Client: How does a nanobody grip a surface where greasy and aromatic side chains lie among arginines and lysines? Covering the nonpolar parts can pay, but taking water away from the charges costs energy. My target is the ribonuclease P protein component from the Parcubacteria group.

The target sequence is: MSPVIARLSGEHNFLNIYRHGRRFKTSVAQLAYLRLKSEPTRVAVVVSKKISNLATKRNLYKRRLWACLRQQRQLLPVKGYNVIITALPAIKNLTYQELNREIEGLIAKLK

The starting nanobody is: QVQLVETGGGLVQPGGSLRLSCTASGFISRLSIMNWVRQAPGKGLEWLSGITVAFGDTYYADSVKGRFTISRDNAKNTLYLQMNSLQPDDTAVYFCAKLPLPLFFGIGDPSYFDYWGQGTQVTVSS

Folding the sequences together gives this model.
């Protein structure tokens, strides 16, 4: 079975997280999350047009973030969180190793 | 595709009031934050205020808090800025702009806005 991370979708879920969730920012990413009781953990990754007007470049950064999340999968709680990770422009300047450390630090904020 | 059109600008005396409108055509997601930004002659962009589409939560720059009021009419898809106690240094082109998703720590940064109106001129002079 592949280590697939469940995707967060639905406008209502995003709104609940933005309104009621906890929020953290690093130099390269914004984290927002809402604690759930027993539902599976779900993650969304957002990359804005400010990072690039080119969809191909935005997809590249999204793929890099997902790769880091999959590499850190064992640290992600199996249940209990709806999570949004939003890339900030400085993310363009990171190596994969630096990005991976940033993602590990974001996962550690889930409490 | 979203288009934003500002109206309501004009000439007003110091101490006066003015109400700006911004009508949106096209779909505005409930995730969006609608914003007012101004650009005074020879100056950069200055974010003034924002309102969440879904909940009507409002945010203000310190420079306008207490004098300006942002509001939105969901039925008319129209954003408003009520400006009171206007002074000459409020003279600027005023823009409405859309932030497509909340950036909690970047809410007042115009570089994240995806759609902009053409602007409406406000001139405060005697």
């Amino acid at each position: 079975m592949s280590p697939v991370i469940a995707r967060l979708s639905g406008e209502h879920n995003f709104l609940n997280i933005y309104r009621h969730g906890r929020r953290f920012k690093t130099s390269v990413a914004q984290l927002a999350y809402l604690r759930l009781k027993s539902e599976p953990t779900r993650v969304a990754v957002v990359v804005s047009k400010k990072i690039s007007n080119l969809a191909t470049k935005r997809n590249l950064y999204k793929r890099r973030l997902w790769a880091c999340l999959r590499q850190q999968r064992q640290l992600l709680p199996v249940k209990g969180y709806n999570v949004i990770i939003t890339a900030l422009p400085a993310i363009k300047n990171l190596t994969y190793q630096e990005l991976n450390r940033e993602i590990e630090g974001l996962i550690a904020k889930l409490k | 595709q979203v288009q934003l059109v500002e109206t309501g600008g004009g000439l007003v005396q110091p101490g006066g009031s003015l109400r700006l409108s911004c009508t949106a055509s096209g779909f505005i997601s409930r995730l969006s934050i609608m914003n007012w930004v101004r650009q005074a002659p020879g100056k950069g962009l200055e974010w003034l205020s924002g309102i969440t589409v879904a909940f009507g939560d409002t945010y203000y720059a310190d420079s306008v808090k207490g004098r300006f009021t942002i509001s939105r009419d969901n039925a008319k898809n129209t954003l408003y800025l009520q400006m009171n106690s206007l002074q000459p240094d409020d003279t600027a082109v005023y823009f409405c702009a859309k932030l497509p998703l909340p950036l909690f720590f970047g809410i007042g940064d115009p570089s994240y806005f995806d759609y902009w109106g053409q602007g409406t001129q406000v001139t405060v002079s005697s």

Consultant: The structures and outcomes I describe are computed, so treat them as plausible predictions that no measurement has checked. Numbering runs sequentially along each chain, without an antibody scheme.

The binder's CDR1 and CDR2 loops meet a target helix bearing Glu11, Phe14, Leu15, Tyr18 and Arg19. Its CDR3 reaches across the neighboring strands.

Client: Give a verdict on the first step, binder Leu31 to Asn: tighter, looser, or the same binding?

Consultant: Looser, by prediction. Leu31 in CDR1 rests against the target's Glu11, Phe14, Leu15 and Tyr18. Asparagine is similar in size but polar, and probably suits this largely nonpolar patch poorly. The variant has no reliable pose, and the start remains the working design.

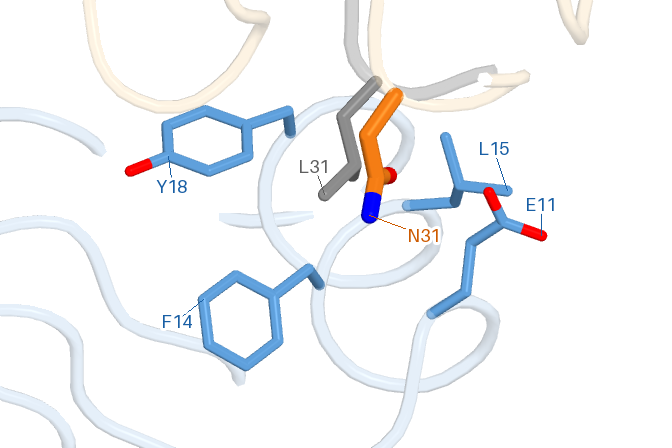
Binder Leu31 to Asn, with the old side chain gray, the new one orange, and target Glu11, Phe14, Leu15 and Tyr18 blue. Throughout, dashed lines are the polar contacts of just the one model drawn; the description keeps to bonds found in a majority of the models.

Client: Assume binder Leu101 to Phe is introduced. Is binding predicted to drop?

Consultant: Yes, it is predicted to drop. Leu101 in CDR3 touches the target's Val46. Phenylalanine is also hydrophobic, so the trouble may be its larger, rigid ring, though the variant cannot be placed well enough to tell. Leucine stays.

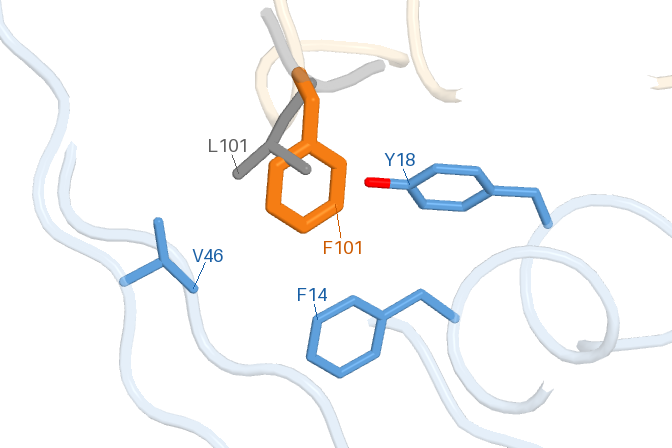
Binder Leu101 to Phe, near target Phe14, Tyr18 and Val46.

Client: How would binding shift if the binder took on Phe105 to Met?

Consultant: It would probably strengthen. Phe105 in CDR3 lies along the target's Arg23, Phe24 and Lys25. Methionine keeps Arg23 and Lys25 and trades Phe24 for Gln30, perhaps because a flexible chain follows these strands more easily. Binder Leu31 loses touch with target Tyr18, and binder Phe104 loses a backbone hydrogen bond to target Gln30, but Met105 enters the working design.

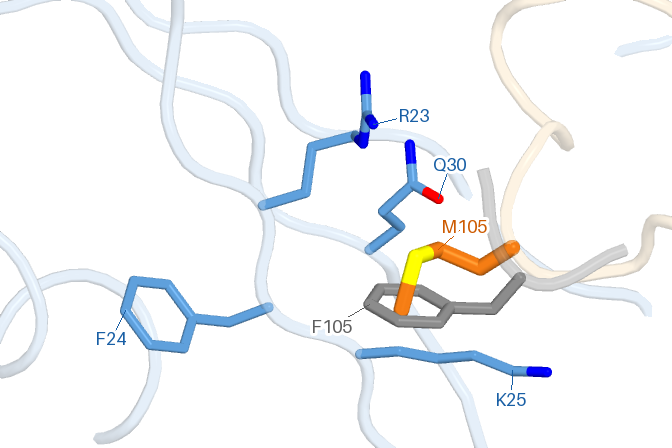
Binder Phe105 to Met, beside target Arg23, Phe24, Lys25 and Gln30.

Client: Is the variant with Arg30 to Lys, Phe55 to His and Asp57 to Trp predicted to be the better binder?

Consultant: No, it is predicted to be far worse. In the working design, binder Arg30 forms a salt bridge with target Glu11. In CDR2, Phe55 covers target Leu15 and Arg19, while Asp57 pairs with that arginine. Losing the acid and making the ring more polar could both hurt, but with no dependable pose and the edits combined, I cannot divide the blame. None is kept.

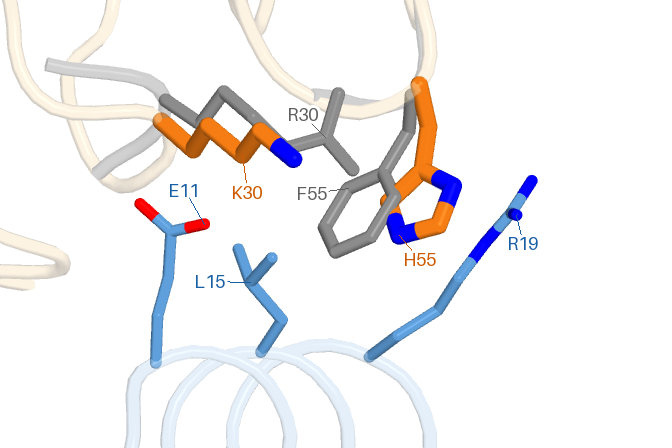
Binder Phe55 to His and Arg30 to Lys, laid onto the earlier pose, with target Glu11, Leu15 and Arg19.

Client: What is the verdict on binder Phe55 to Tyr, Asp57 to Tyr and Pro102 to Tyr together?

Consultant: Far looser, the prediction says. Pro102 in CDR3 sits against the target's Tyr18, Val46 and Thr86. These edits put a large, hydroxyl-bearing ring there, add a hydroxyl at 55 and remove the acid facing target Arg19. Any of them could contribute, and no trustworthy pose emerges. The working design stands.

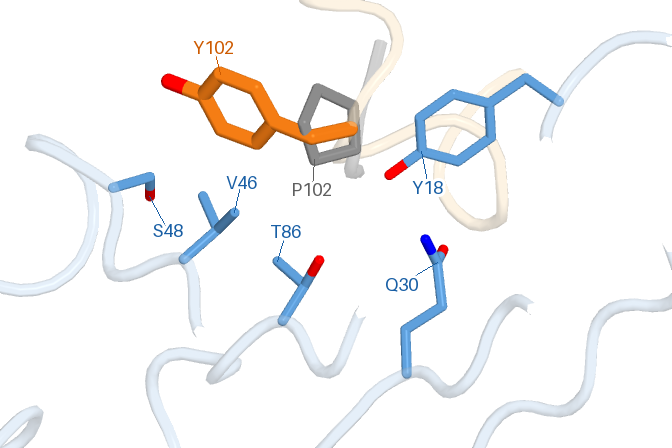
Binder Pro102 to Tyr, among target Tyr18, Gln30, Val46, Ser48 and Thr86.

Client: Suppose binder Phe55 to Gln is made alone. Is binding expected to fall?

Consultant: Yes, it is expected to fall steeply. The ring offers a broad nonpolar face to target Leu15 and Arg19, which a polar amide presumably cannot replace. Where the glutamine would sit is uncertain, and Phe55 stays.

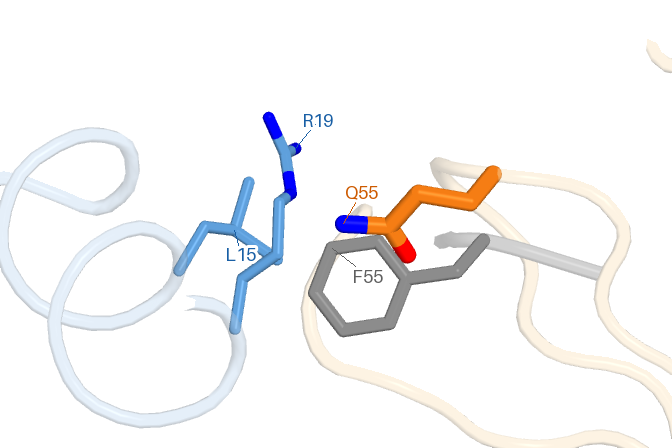
Binder Phe55 to Gln, with target Leu15 and Arg19.

Client: How would binding shift with binder Phe55 to Glu instead?

Consultant: It would likely weaken. An acid could in principle pair with target Arg19, but there is no credible pose to show that. I infer that charge does not make up for the ring's cover of target Leu15. This edit is left behind too.

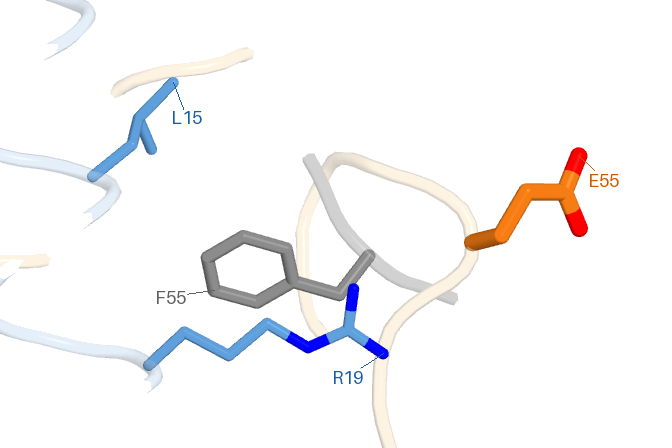
Binder Phe55 to Glu, overlaid on the earlier pose, with target Leu15 and Arg19.

Client: Is a binder carrying Phe55 to Tyr, Phe104 to Val and Tyr112 to Ala predicted to do better?

Consultant: No, the prediction is much worse. In CDR3, Phe104 leans on target Arg23 and Tyr112 on target Pro89. Shrinking both probably sacrifices contact surface, and the new hydroxyl at 55 may matter too. The variant's placement is unreliable and the effects cannot be separated, so all are set aside.

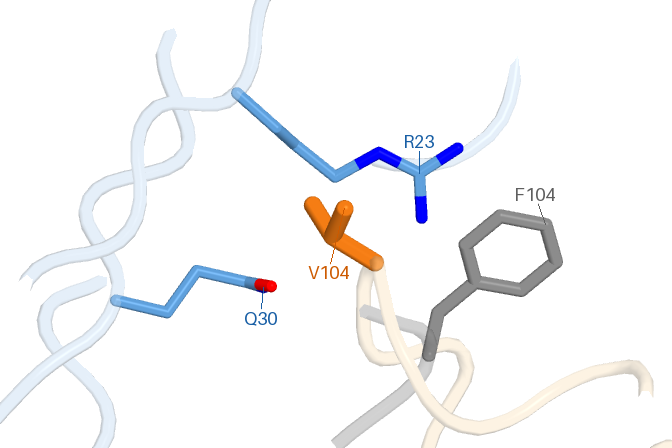
Binder Phe104 to Val, near target Arg23 and Gln30.

Client: Tighter, looser, or the same for binder Phe113 to Lys?

Consultant: Much looser, as modelled. Phe113 in CDR3 only grazes target Lys50, so its contacts do not explain the loss, and the variant has no clear pose. A new positive charge might repel that lysine, or the ring might support the binder's own loop. Phe113 stays.

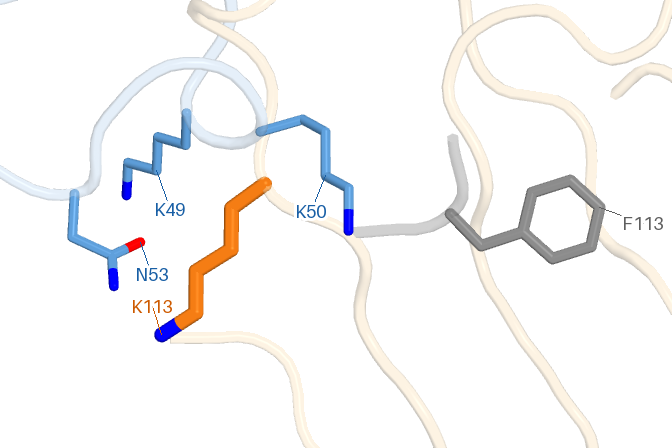
Binder Phe113 to Lys, laid onto the earlier pose, with target Lys49, Lys50 and Asn53.

Client: Assume the next step brings binder Pro100 to Gln. Is binding predicted to drop?

Consultant: Yes, it is predicted to drop sharply. Pro100 makes no lasting contact with the target, and the variant cannot be placed confidently, so contacts give no answer. Proline restricts the backbone and may hold CDR3 in a useful shape. It is retained.

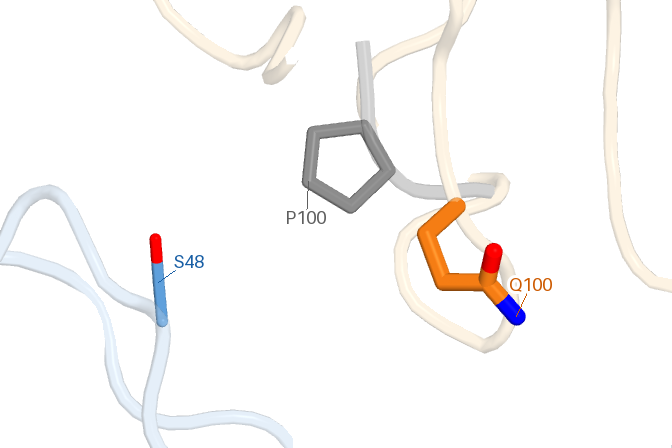
Binder Pro100 to Gln, with target Ser48.

Client: How would binding respond if the binder took on Pro102 to Leu?

Consultant: It would probably strengthen. Leucine gives up proline's packing against target Tyr18, Val46 and Thr86, but reaches Phe14. It keeps a backbone hydrogen bond to target Gln30 and adds one to Thr86. Longer nonpolar reach may help, as may the backbone NH that proline lacks.

Elsewhere, target Tyr18 gains contact with binder Phe55 and a hydrogen bond with binder Tyr59, and binder Phe104 meets target Gln30. Leu102 joins the working design.

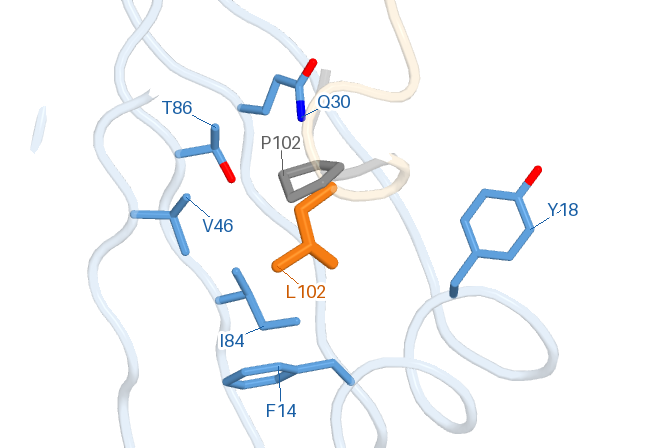
Binder Pro102 to Leu, among target Phe14, Tyr18, Gln30, Val46, Ile84 and Thr86.

Client: Is the Leu101 to Thr variant predicted to be the better binder here?

Consultant: No, it is predicted to be far worse. Binder Leu101 now touches target Tyr18, and threonine does too. However, backbone hydrogen bonds vanish between binder Leu102 and target Gln30, and between binder Ser111 and target Lys50, despite new packing against target Val46, Ser48 and Lys50. A short, polar residue branched near the backbone may shift the loop. Since phenylalanine also loses here, leucine's shape seems to matter, and it stays.

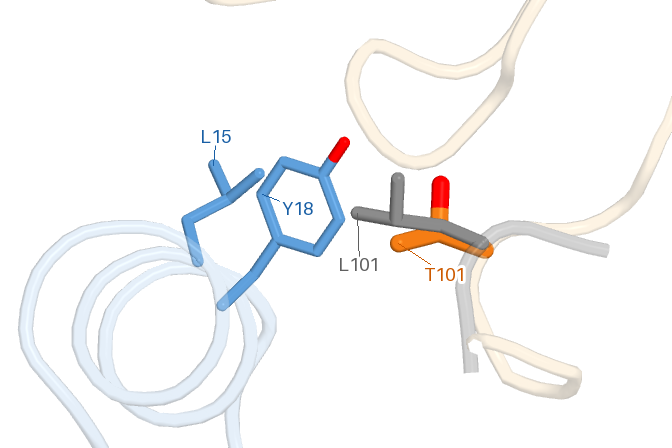
Binder Leu101 to Thr, beside target Leu15 and Tyr18.

Client: And your verdict on binder Asp57 to Glu?

Consultant: Predicted looser. Both acids form a salt bridge with target Arg19, but with glutamate, binder Tyr59 loses its hydrogen bond to target Tyr18. Binder Leu102 also trades target Phe14 for Tyr18, Val46 and Ile84. The extra methylene may nudge the binder into a less favorable seat, so Asp57 remains.

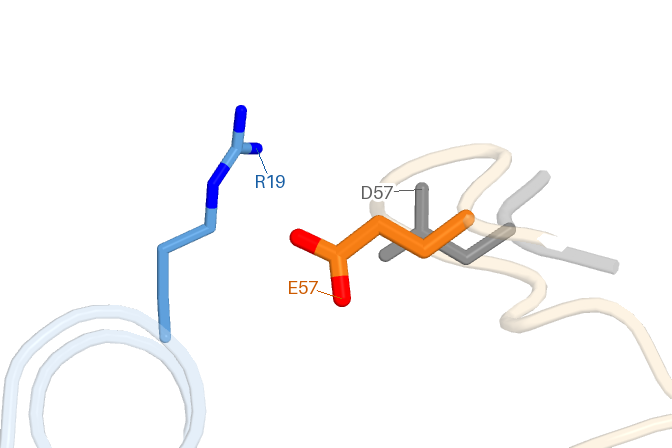
Binder Asp57 to Glu, with target Arg19.

Client: Assume binder Arg30 to Asn, Leu102 to Phe and Ser111 to Lys arrive together. Is binding predicted to drop?

Consultant: No, it is predicted to rise. Phe102 spans the target's Phe14, Tyr18, Val46 and Ile84, keeping the backbone hydrogen bond to Thr86 but not the one to Gln30. Binder Asn30 loses arginine's salt bridge to target Glu11 and only brushes the helix, while binder Lys111 keeps serine's backbone hydrogen bond to target Lys50.

Better filling of the hydrophobic patch between helix and strands is a plausible reason, but this step isolates no single edit. All three go into the working design.

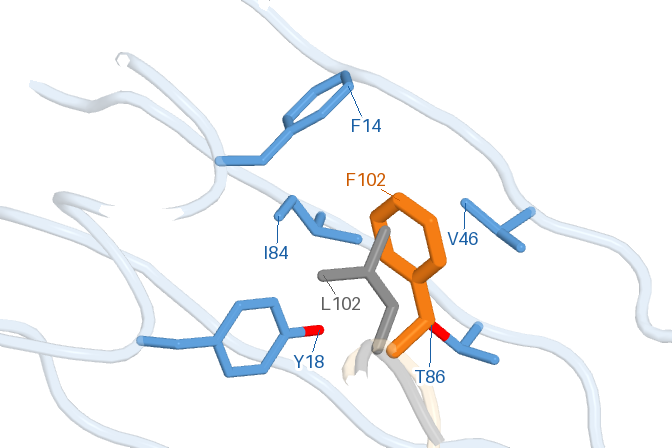
Binder Leu102 to Phe, among target Phe14, Tyr18, Val46, Ile84 and Thr86.

Client: What would happen to binding with binder Leu31 to Gln?

Consultant: It would likely weaken a great deal. Leu31 lies against target Glu11, Phe14 and Leu15, and with glutamine no convincing pose is found. As with asparagine, an amide seems a poor substitute for hydrocarbon on this face of the helix. Leu31 is kept.

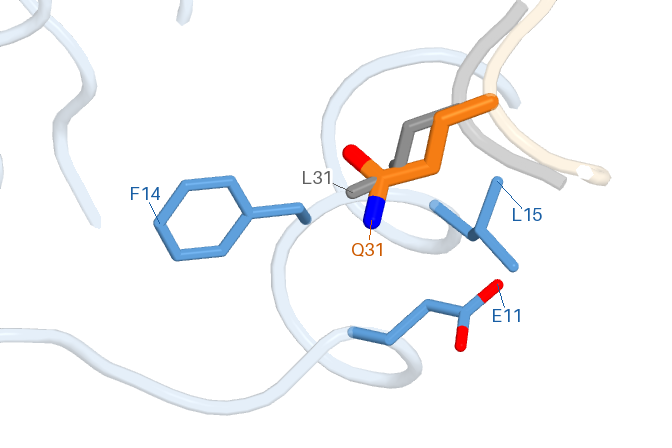
Binder Leu31 to Gln, near target Glu11, Phe14 and Leu15.

Client: Is the Phe102 to Ser variant expected to be the better binder?

Consultant: No, it is expected to be much worse. Serine has backbone hydrogen bonds to target Gln30 and Thr86, and binder Leu31 regains target Tyr18, but the ring's packing against Phe14, Tyr18, Val46 and Ile84 is gone. That suggests backbone bonding cannot compensate for leaving this patch unfilled. Phe102 stays.

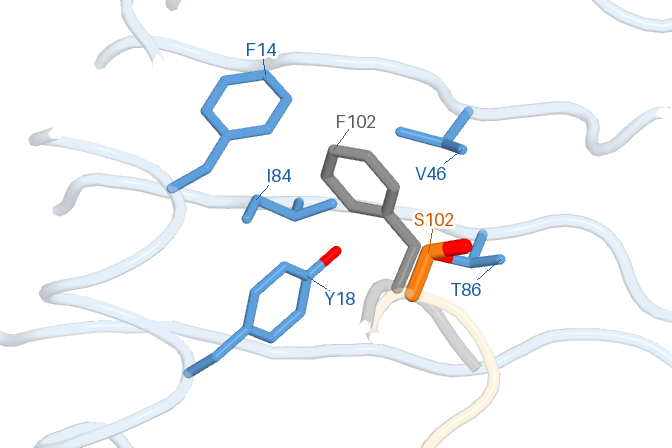
Binder Phe102 to Ser, with target Phe14, Tyr18, Val46, Ile84 and Thr86.

Client: Give a verdict on binder Gly106 to Ser: tighter, looser, or the same?

Consultant: Tighter, by prediction. Gly106 in CDR3 hardly reaches target Gln30, whereas serine forms a hydrogen bond with it. A small polar residue suits that amide, and replacing glycine may also steady the loop. Binder Asn30 settles against target Leu15 as well. Ser106 is carried forward.

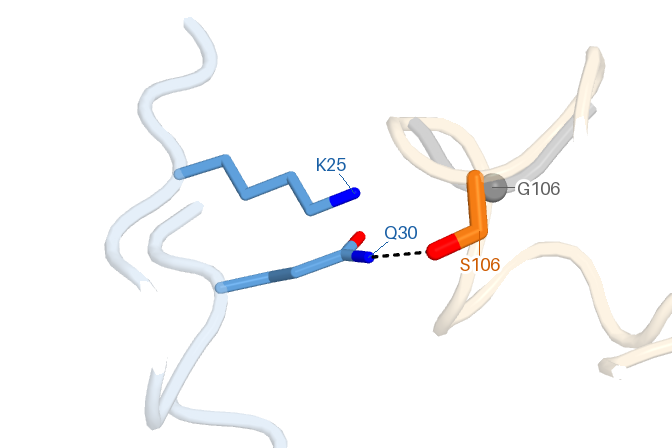
Binder Gly106 to Ser, beside target Lys25 and Gln30.

Client: Suppose the binder takes Asn30 to Arg, Met105 to Phe and Ser106 to Gly. Is binding predicted to drop?

Consultant: No, it is predicted to stay about level. Binder Arg30 recovers its salt bridge with target Glu11, and binder Phe105 adds contact with target Phe24. Against that, positions 105 and 106 lose their hydrogen bonds to target Gln30, and binder Phe104 leaves target Tyr18. The gains and losses may cancel, and the working design is unchanged.

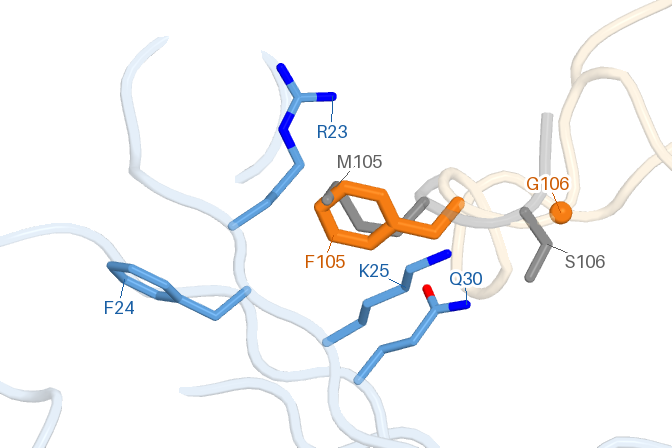
Binder Met105 to Phe and Ser106 to Gly, with target Arg23, Phe24, Lys25 and Gln30.

Client: Which design ranks best overall?

Consultant: The working design, which is predicted to bind far better than the start and has a confidently modelled interface. Its net edits are Arg30 to Asn, Pro102 to Phe, Phe105 to Met, Gly106 to Ser and Ser111 to Lys.

Its sequence is: QVQLVETGGGLVQPGGSLRLSCTASGFISNLSIMNWVRQAPGKGLEWLSGITVAFGDTYYADSVKGRFTISRDNAKNTLYLQMNSLQPDDTAVYFCAKLPLFLFMSIGDPKYFDYWGQGTQVTVSS

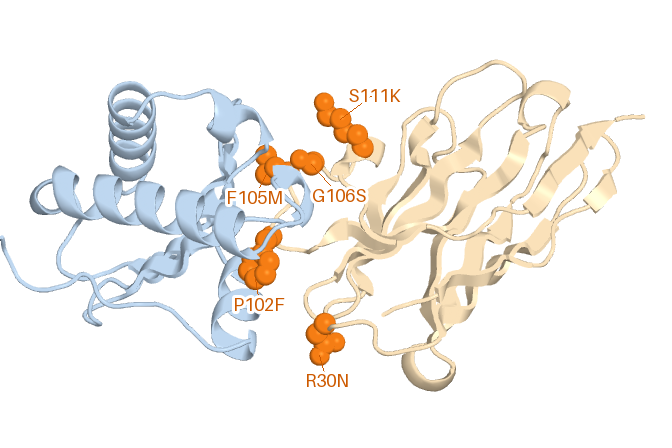
The whole final complex, with the target pale blue, the binder pale orange, and side chains that differ from the start as orange spheres.

Client: So what does this target want from a binder?

Consultant: The predictions favor nonpolar cover of the target's helix and the adjoining strands. On the binder, that means leucine at 31 against target Phe14 and Leu15, phenylalanine at 55 over target Leu15 and Arg19, and leucine at 101 beside target Tyr18. At binder position 102 they favor a large hydrophobic side chain, with phenylalanine reaching from target Phe14 to Val46 and Ile84.

Around that core, they favor well-fitted polar contacts: binder Asp57 with target Arg19, and binder Ser106 with target Gln30, next to a flexible Met105. Binder positions 30 and 111 are less settled, since they change only alongside other edits.

They argue against polar replacements at binder positions 31, 55, 101 and 102, a bulky ring at 101 and a longer acid at 57. They also favor keeping binder Pro100 and Phe113, where an edit can be costly even when the original residue scarcely meets the target.